User: Here is the target, Discriminator of mRNA degradation: MSRLNFTGKKVKVKSSGKCMLSVWRFDEDREYEILMDRQNDLHISDNRCLALCLCITEDGKRLYALGVESIYSIEVIK

And here is the starting design, an 81-residue minibinder: MKELLQAILDQLDRNADEFPDGMVLPFAEGVFLIVLMAVMAGNYDQDDLLDIRKAFVRRGRDYPDVRVEDIKRFLREYRDQ

This is the structural model for those sequences.
């Protein structure tokens, strides 16, 4: 049920590192809606509709960007 | 799925001068490279690309770095399963 607690909520994305191959495009102040994919995993769509997969932390309270958490940090907004 | 995996592999081969097999990338940039190659190929299903990316991360999650040749091996193995 923890995935359902996030569906429909929005996030802000902050870049916390430099990436040579920057492919996702996010605006720091823009809010992005959390959606579910066909496997019921969470994602958001960037400014060009490119999906970024999100995972729930072990404590169930926060989200992280799967595989690229060293670059992007995720802040959940109500 | 097999078509997208082959398209990514073909795109990596086309860009081998910039991303040679021996190149070492921070793991996150390996994820970016897979996604970038799919976008450059222009023939991708977003759900398939999500699945590929999730599989790549789950397989290599504890490694700080990855070689381009390791990415190619992952893609071939995933294609052939």
């Amino acid at each position: 049920m923890s995935r359902l607690n996030f569906t429909g909520k929005k996030v802000k994305v902050k870049s916390s590192g430099k990436c040579m191959l920057s492919v996702w495009r996010f605006d720091e102040d823009r809010e992005y809606e959390i959606l579910m994919d066909r496997q019921n995993d969470l994602h958001i769509s960037d400014n060009r509709c490119l999906a970024l997969c999100l995972c729930i932390t072990e404590d169930g309270k926060r989200l992280y960007a799967l595989g690229v958490e060293s670059i992007y940090s995720i802040e959940v907004i109500k | 799925m097999k078509e997208l995996l082959q398209a990514i592999l073909d795109q990596l081969d086309r860009n081998a001068d910039e991303f040679p097999d021996g190149m070492v990338l921070p793991f996150a940039e390996g994820v970016f490279l897979i996604v970038l190659m799919a976008v450059m190929a222009g023939n991708y299903d977003q759900d398939d690309l999500l699945d590929i990316r999730k599989a790549f991360v789950r397989r290599g999650r504890d490694y700080p770095d990855v070689r381009v040749e390791d990415i190619k091996r992952f893609l071939r193995e995933y294609r052939d399963q």

How does it sit?

Model: It binds through its second and third helices. Helix 2 covers the target's loops around Leu21, Val23, Trp24 and Val68. Helix 3 reaches the strand holding Ala51 and Cys53, and forms salt bridges with the target's Asp37, Arg38 and Asp41. Every structure and change in binding here is computed, not measured.

User: The binder's Ala28 touches the target's Val68, Leu36 grazes Val23, and Asp48 pairs with Arg38. Would Ala28Gly, Leu36Ala and Asp48Leu together hurt its grip?

Model: Yes, predicted binding weakens, and no reliable placement emerges. Glycine may loosen the helix, alanine removes packing, and leucine cannot form a salt bridge, but their effects cannot be separated.

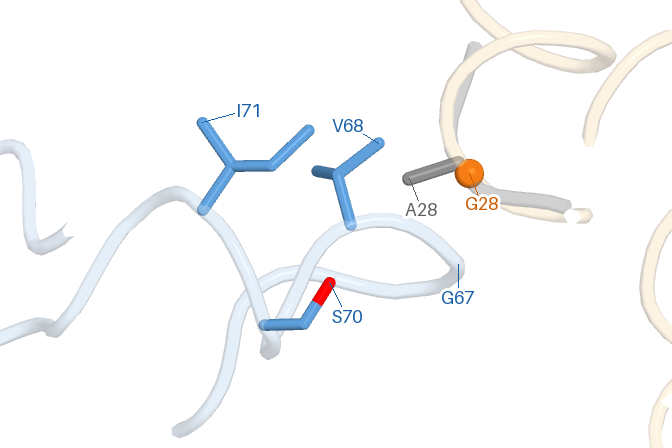
Ala28Gly near the target's Val68 and Ile71, with the old side chain gray, the new one orange and target residues blue. Only one of the repeated predictions is pictured each time, with dashes for its possible hydrogen bonds; the text counts only contacts that most of the models share.

User: The binder's Glu29 contacts the target's Cys19 and Met20, Leu33 brushes Leu21, and Arg53 lies against Trp24. Which way would Glu29Lys, Leu33Phe and Arg53Glu move binding?

Model: Neither way, by prediction. Lys29 and Glu53 only skim the target's Met20 and Trp24 respectively, and Phe33 finds no lasting partner. The binder's Leu50 gains the target's His43, so gains and losses may cancel.

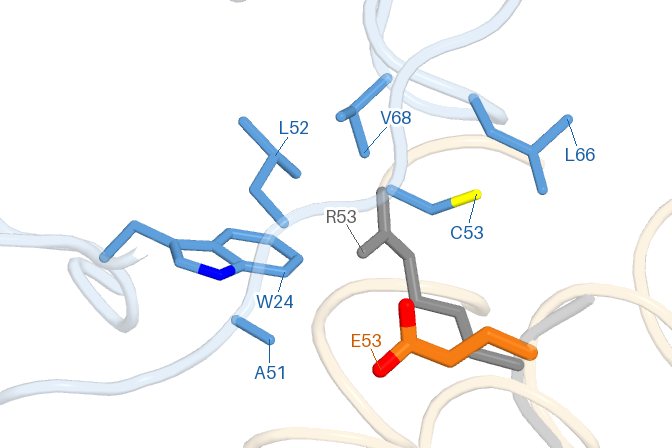
Arg53Glu beside the target's Trp24, Ala51 and Cys53.

User: The binder's Phe32 spreads across the target's Leu21 to Trp24, Ile71 and Tyr72, among others. Val35 touches Val23, Trp24 and the target's Leu50, which Val39 also meets. What's the verdict on Phe32Tyr, Val35Tyr and Val39Ile?

Model: Unfavourable, with weaker predicted binding and an uncertain pose. All three add bulk, so crowding is plausible, though none can be singled out. The starting design stays.

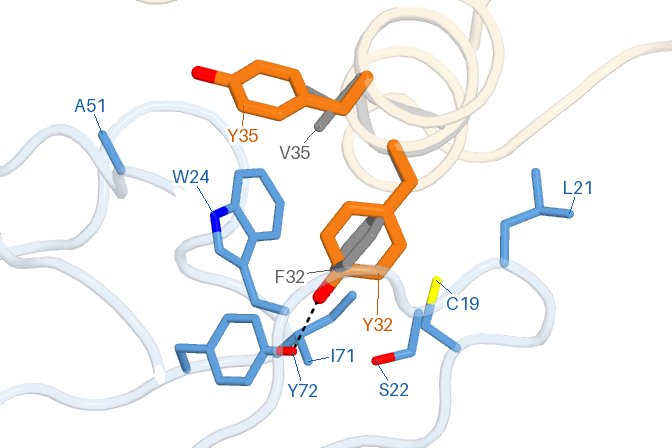
Phe32Tyr and Val35Tyr near the target's Leu21, Trp24 and Tyr72.

User: The binder's Leu50 rests against the target's Asp37, Ala51 and Cys53. Would Leu50Ile weaken its hold?

Model: No, binding should hold steady. Isoleucine keeps only Cys53, which the binder's Lys54 stops touching. The site seems to tolerate this change of shape, but leucine stays.

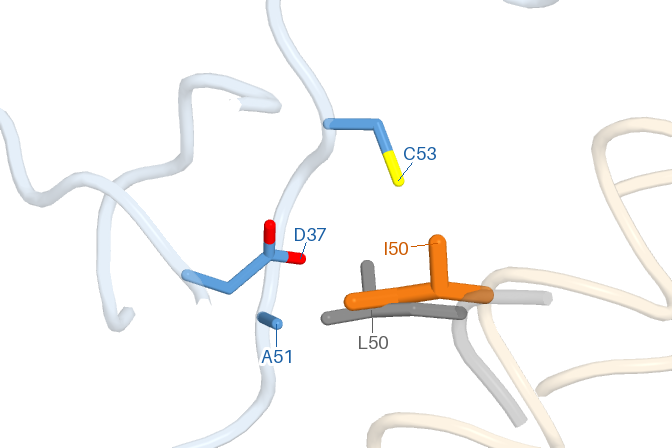
Leu50Ile with the target's Asp37, Ala51 and Cys53.

User: In what direction, if any, would Phe32Glu move binding, given the ring's broad contact with the target's loops?

Model: Upward, in the prediction, making this the best design so far. Glu32 retains much of the packing and hydrogen-bonds to the target's Tyr72 and the backbone of Val23. The binder's Ala28 also gains the target's Ile71. This greasy-looking patch evidently offers polar partners that a phenyl ring cannot use.

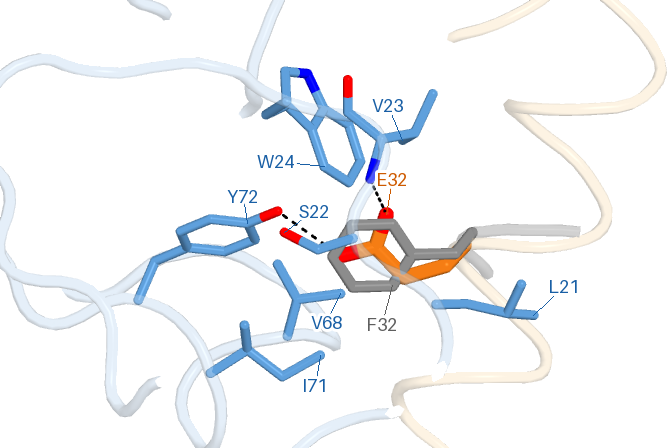
Phe32Glu among the target's Val23, Trp24, Ile71 and Tyr72.

User: The binder's Glu29 now lies along the target's Cys19 to Leu21, hydrogen-bonding to the backbone of Met20 and Leu21. How does Glu29Arg fare?

Model: Unfavourably: modelled binding falls. Arg29 reaches the target's Lys18 backbone and Ile71 instead, while the binder's Glu32 loses its bond to Val23. A carboxylate can accept hydrogen bonds from backbone amides, which arginine cannot. Lysine also lost contacts here, though its companion substitutions may have masked a cost.

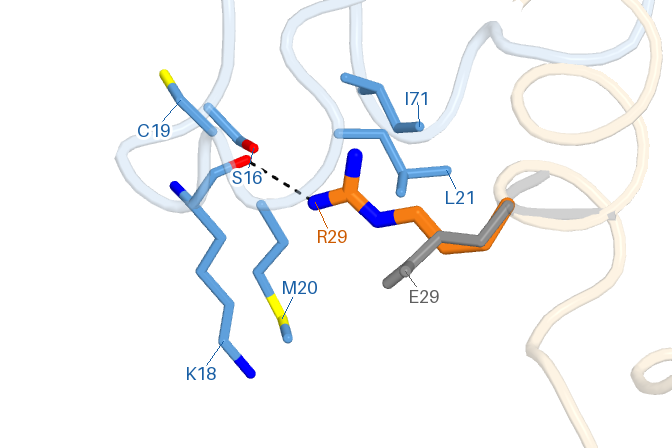
Glu29Arg by the target's Lys18, Met20, Leu21 and Ile71.

User: The binder's Arg53 touches the target's Trp24 and hydrogen-bonds to the Ala51 backbone. Would Arg53Gln hurt?

Model: No, it is predicted to improve binding greatly, and it joins Glu32 in the best design so far. Gln53 keeps Trp24, and the binder's Leu50 gains the target's His43, as it did alongside Glu53. A shorter, neutral side chain may let the helix settle, but the contacts don't explain so large a gain.

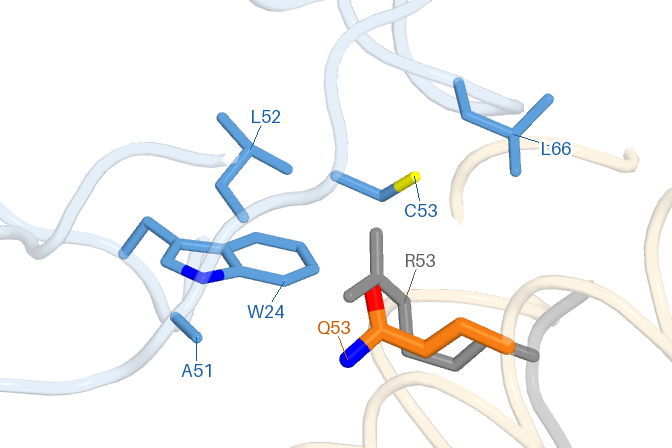
Arg53Gln near the target's Trp24, Ala51 and Cys53.

User: The binder's Glu32 bonds to the target's Val23 and Tyr72, Gln46 bonds to the Cys49 and Ala51 backbone, and Asp70 has no regular partner. Where would Glu32Ile, Gln46Asn and Asp70Gln take binding?

Model: Upward, as modelled, so all three carry forward. Ile32 nestles against the target's Leu21, Ser22 and Val23. Asn46 keeps the backbone bonds and adds packing against Ala51, while Gln70 stays clear. The binder's Gln53 trades Trp24 for backbone bonds to Ala51 and Cys53. A closer fit along that strand may help, but no single substitution earns the credit.

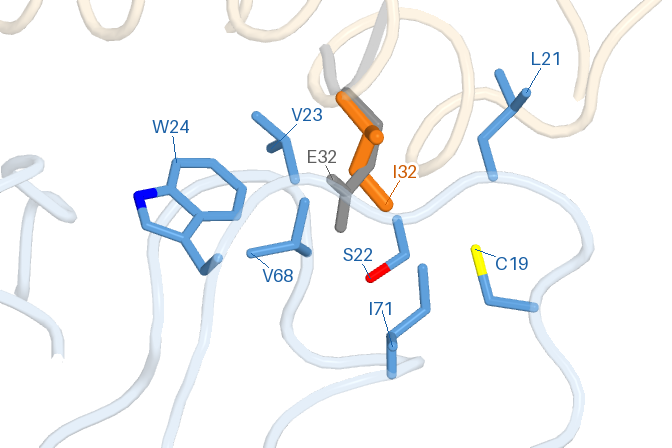
Glu32Ile beside the target's Leu21, Ser22 and Val23.

User: The binder's Asp47 leans on the target's Arg38. What's the verdict on Asp47Gln?

Model: Neutral, with predicted binding about unchanged. Gln47 hydrogen-bonds to the target's Asp37 and the Arg38 backbone, but the binder's Asp48 and Asp51 lose their salt bridges to Arg38. It looks like an even trade, and Asp47 stays.

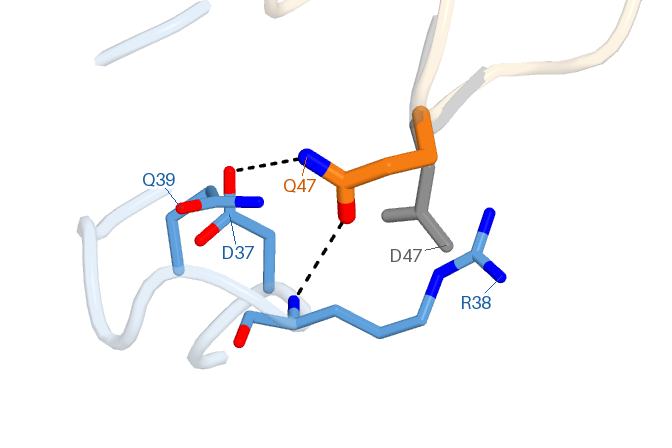
Asp47Gln with the target's Asp37, Arg38 and Gln39.

User: The binder's Val39 touches the target's Val23 and Leu50. Would Val39Leu loosen the grip?

Model: Yes, binding is expected to weaken. Leu39 keeps Val23 but loses the target's Leu50, suggesting that compact valine fits between them better.

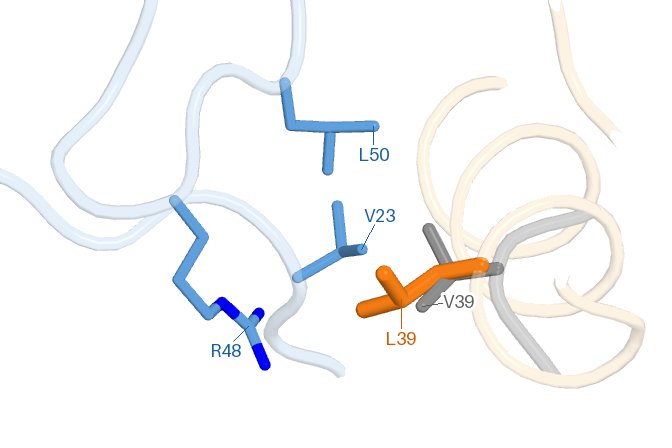
Val39Leu near the target's Val23, Arg48 and Leu50.

User: The binder's Ile32 covers the target's Leu21 to Val23, Asp47 meets Arg38, and Pro64 makes no lasting contact. Which way would Ile32Glu, Asp47Gln and Pro64Glu move binding?

Model: It stays put in the prediction, so none is kept. Glu32 recovers its bonds to the target's Val23 and Tyr72, Gln47 touches Asp37 and Arg38, and Glu64 stays away. Since Asp47Gln alone is neutral, this suggests that glutamate and isoleucine serve comparably at 32.

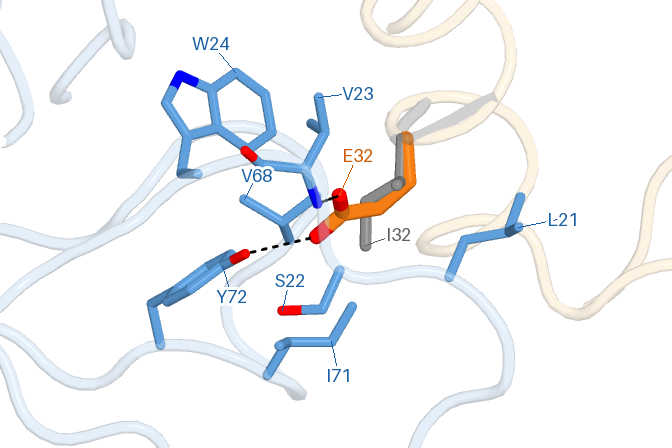
Ile32Glu among the target's Leu21, Val23, Trp24 and Tyr72.

User: The binder's Val57 sits against the target's Leu66 and Gly67. How does Val57Leu come out?

Model: Very unfavourably, with far weaker predicted binding. Leu57 touches the same residues, but elsewhere the binder's Val31 loses the target's Gly67, and Glu29 and Gln53 lose backbone bonds to Leu21 and Ala51 respectively. The longer side chain probably props the binder away from the surface.

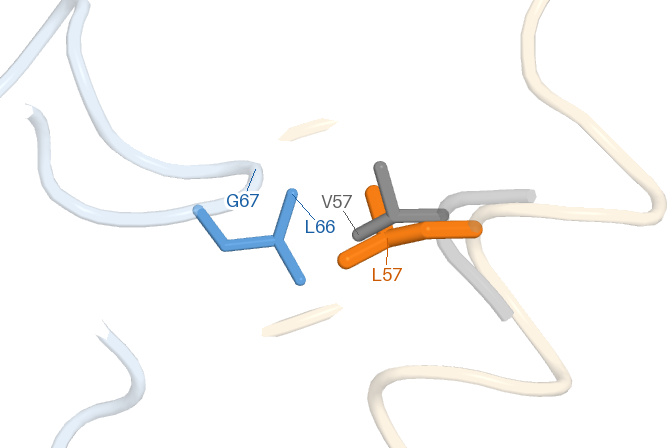
Val57Leu against the target's Leu66 and Gly67.

User: The binder's Met1 just brushes the target's Arg38. Would Met1Gly hurt?

Model: No, binding should hold steady. Gly1 has no lasting contact, and the binder's Gln53 loses its bond to the target's Cys53 without apparent cost. The terminus seems peripheral, and Met1 stays.

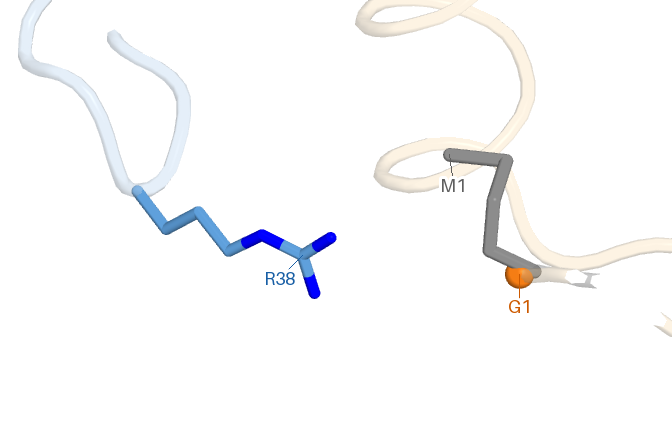
Met1Gly near the target's Arg38.

User: The binder's Ala28 touches the target's Val68 and Ile71. In what direction would Ala28Leu move binding?

Model: Sharply downward, by prediction. Leu28 makes no stable contact, and neighbouring Glu29 loses its backbone bonds to the target's Met20 and Leu21. This end of the helix appears to be displaced.

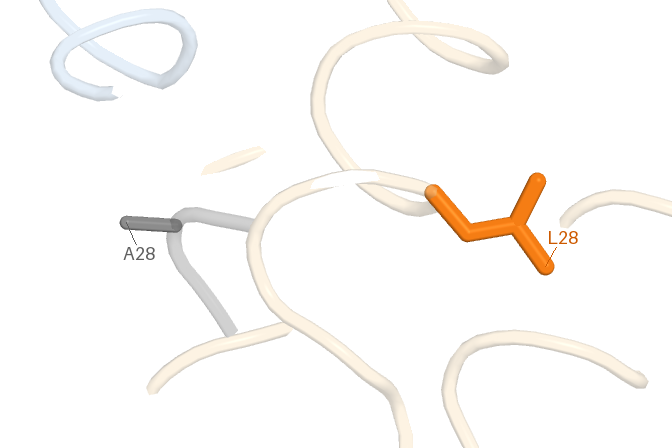
Ala28Leu with the old binder laid onto the new pose, where no target residue is close enough to draw.

User: What's the verdict on Ala28Phe, at the same spot beside the target's Val68 and Ile71?

Model: Neutral in the prediction, so alanine stays. Phe28 keeps both contacts and adds the target's Cys19, while the binder's Glu29 keeps its bonds. Size alone therefore cannot explain leucine's result; a flat ring may simply fit better.

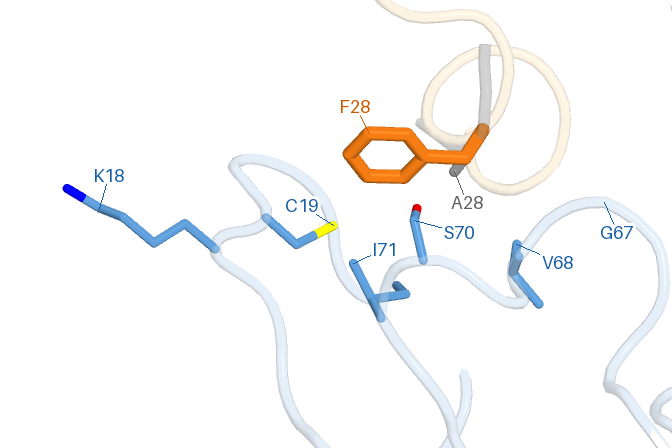
Ala28Phe with the target's Cys19, Val68 and Ile71.

User: Would Ala28Trp, replacing that same small contact, hurt the grip?

Model: Yes, modelled binding weakens. Trp28 touches the same target residues as phenylalanine, but the binder's Glu29 loses Cys19 and Met20. The larger ring seems to fit at its neighbour's expense.

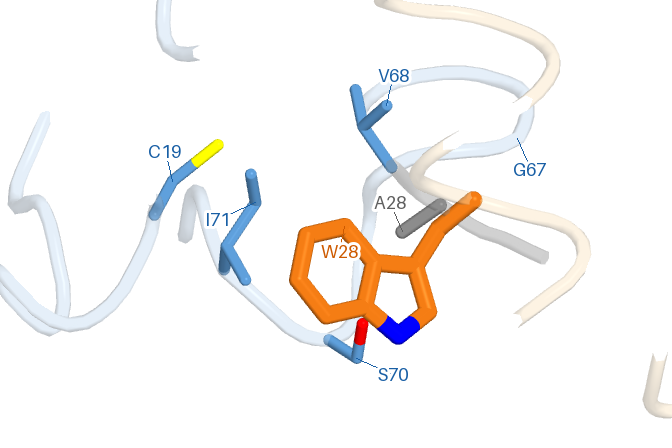
Ala28Trp by the target's Cys19, Val68 and Ile71.

User: Which way would Ala28Asp move binding, putting a charge beside the target's Val68 and Ile71?

Model: Downward, as computed. Asp28 keeps both contacts and hydrogen-bonds to the target's Ser70, but the binder's Glu29 loses its bonds to Met20 and Leu21. The new bond apparently does not repay that loss.

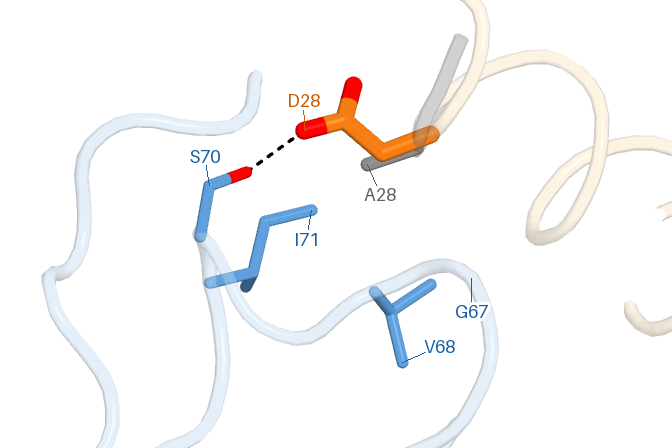
Ala28Asp near the target's Val68, Ser70 and Ile71.

User: And the verdict on Ala28Glu, against the same Val68 and Ile71?

Model: Neutral, with predicted binding about the same. Glu28 hydrogen-bonds to the target's Ser70 and the Glu69 and Ser70 backbone, though Glu69's nearby negative charge may offset this. The binder's Glu29 keeps its hold. Across the single substitutions at 28, predicted binding survives when Glu29 stays on the target's Met20 and falls when it lets go.

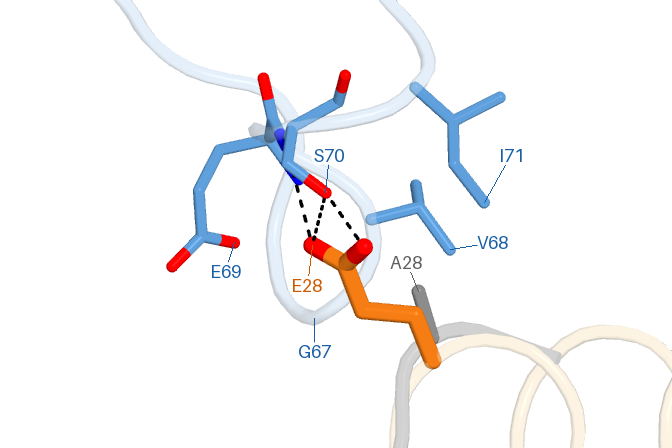
Ala28Glu alongside the target's Val68, Glu69, Ser70 and Ile71.

User: Which design is best overall?

Model: The one carrying Phe32Ile, Gln46Asn, Arg53Gln and Asp70Gln. Its predicted binding is far better than the starting design's, and its interface is modelled with confidence.

Its sequence is: MKELLQAILDQLDRNADEFPDGMVLPFAEGVILIVLMAVMAGNYDNDDLLDIQKAFVRRGRDYPDVRVEQIKRFLREYRDQ

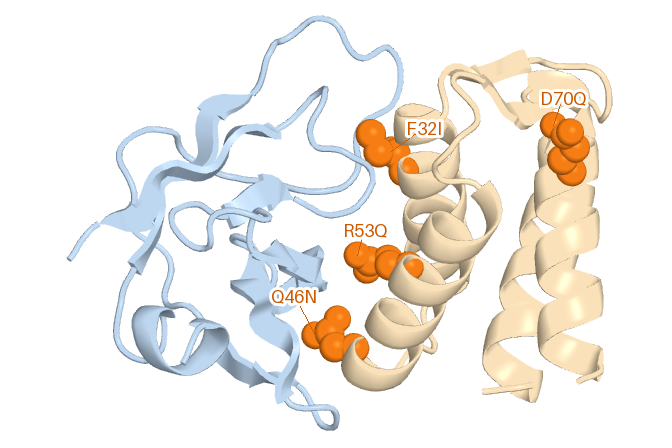
The final complex, with the target pale blue, the binder pale orange and side chains that differ from the start as orange spheres.

User: So what does this target want from a binder?

Model: The predictions favor hydrogen bonds to its backbone, supported by compact hydrophobic packing. On the binder's helix 2, that means glutamate at 29 for the target's Met20 and Leu21, isoleucine or glutamate at 32, and valines at 35 and 39 against the target's Val23 and Leu50. Alanine is enough at 28, where phenylalanine and glutamate are tolerated.

On helix 3, they favor neutral amides, Asn46 and especially Gln53, along the target's Cys49 to Cys53 strand, with leucine or isoleucine at 50 and valine at 57. The binder's Lys54 pairs with the target's Asp37 and Asp41, and its Asp48 and Asp51 with Arg38, although no step tests these residues alone.

The things to avoid are arginine at 29 or 53, leucine at 39 and especially 57, and leucine, tryptophan or aspartate at 28. In these predictions, an added contact is a poor bargain when it pulls a neighbour off the target's backbone.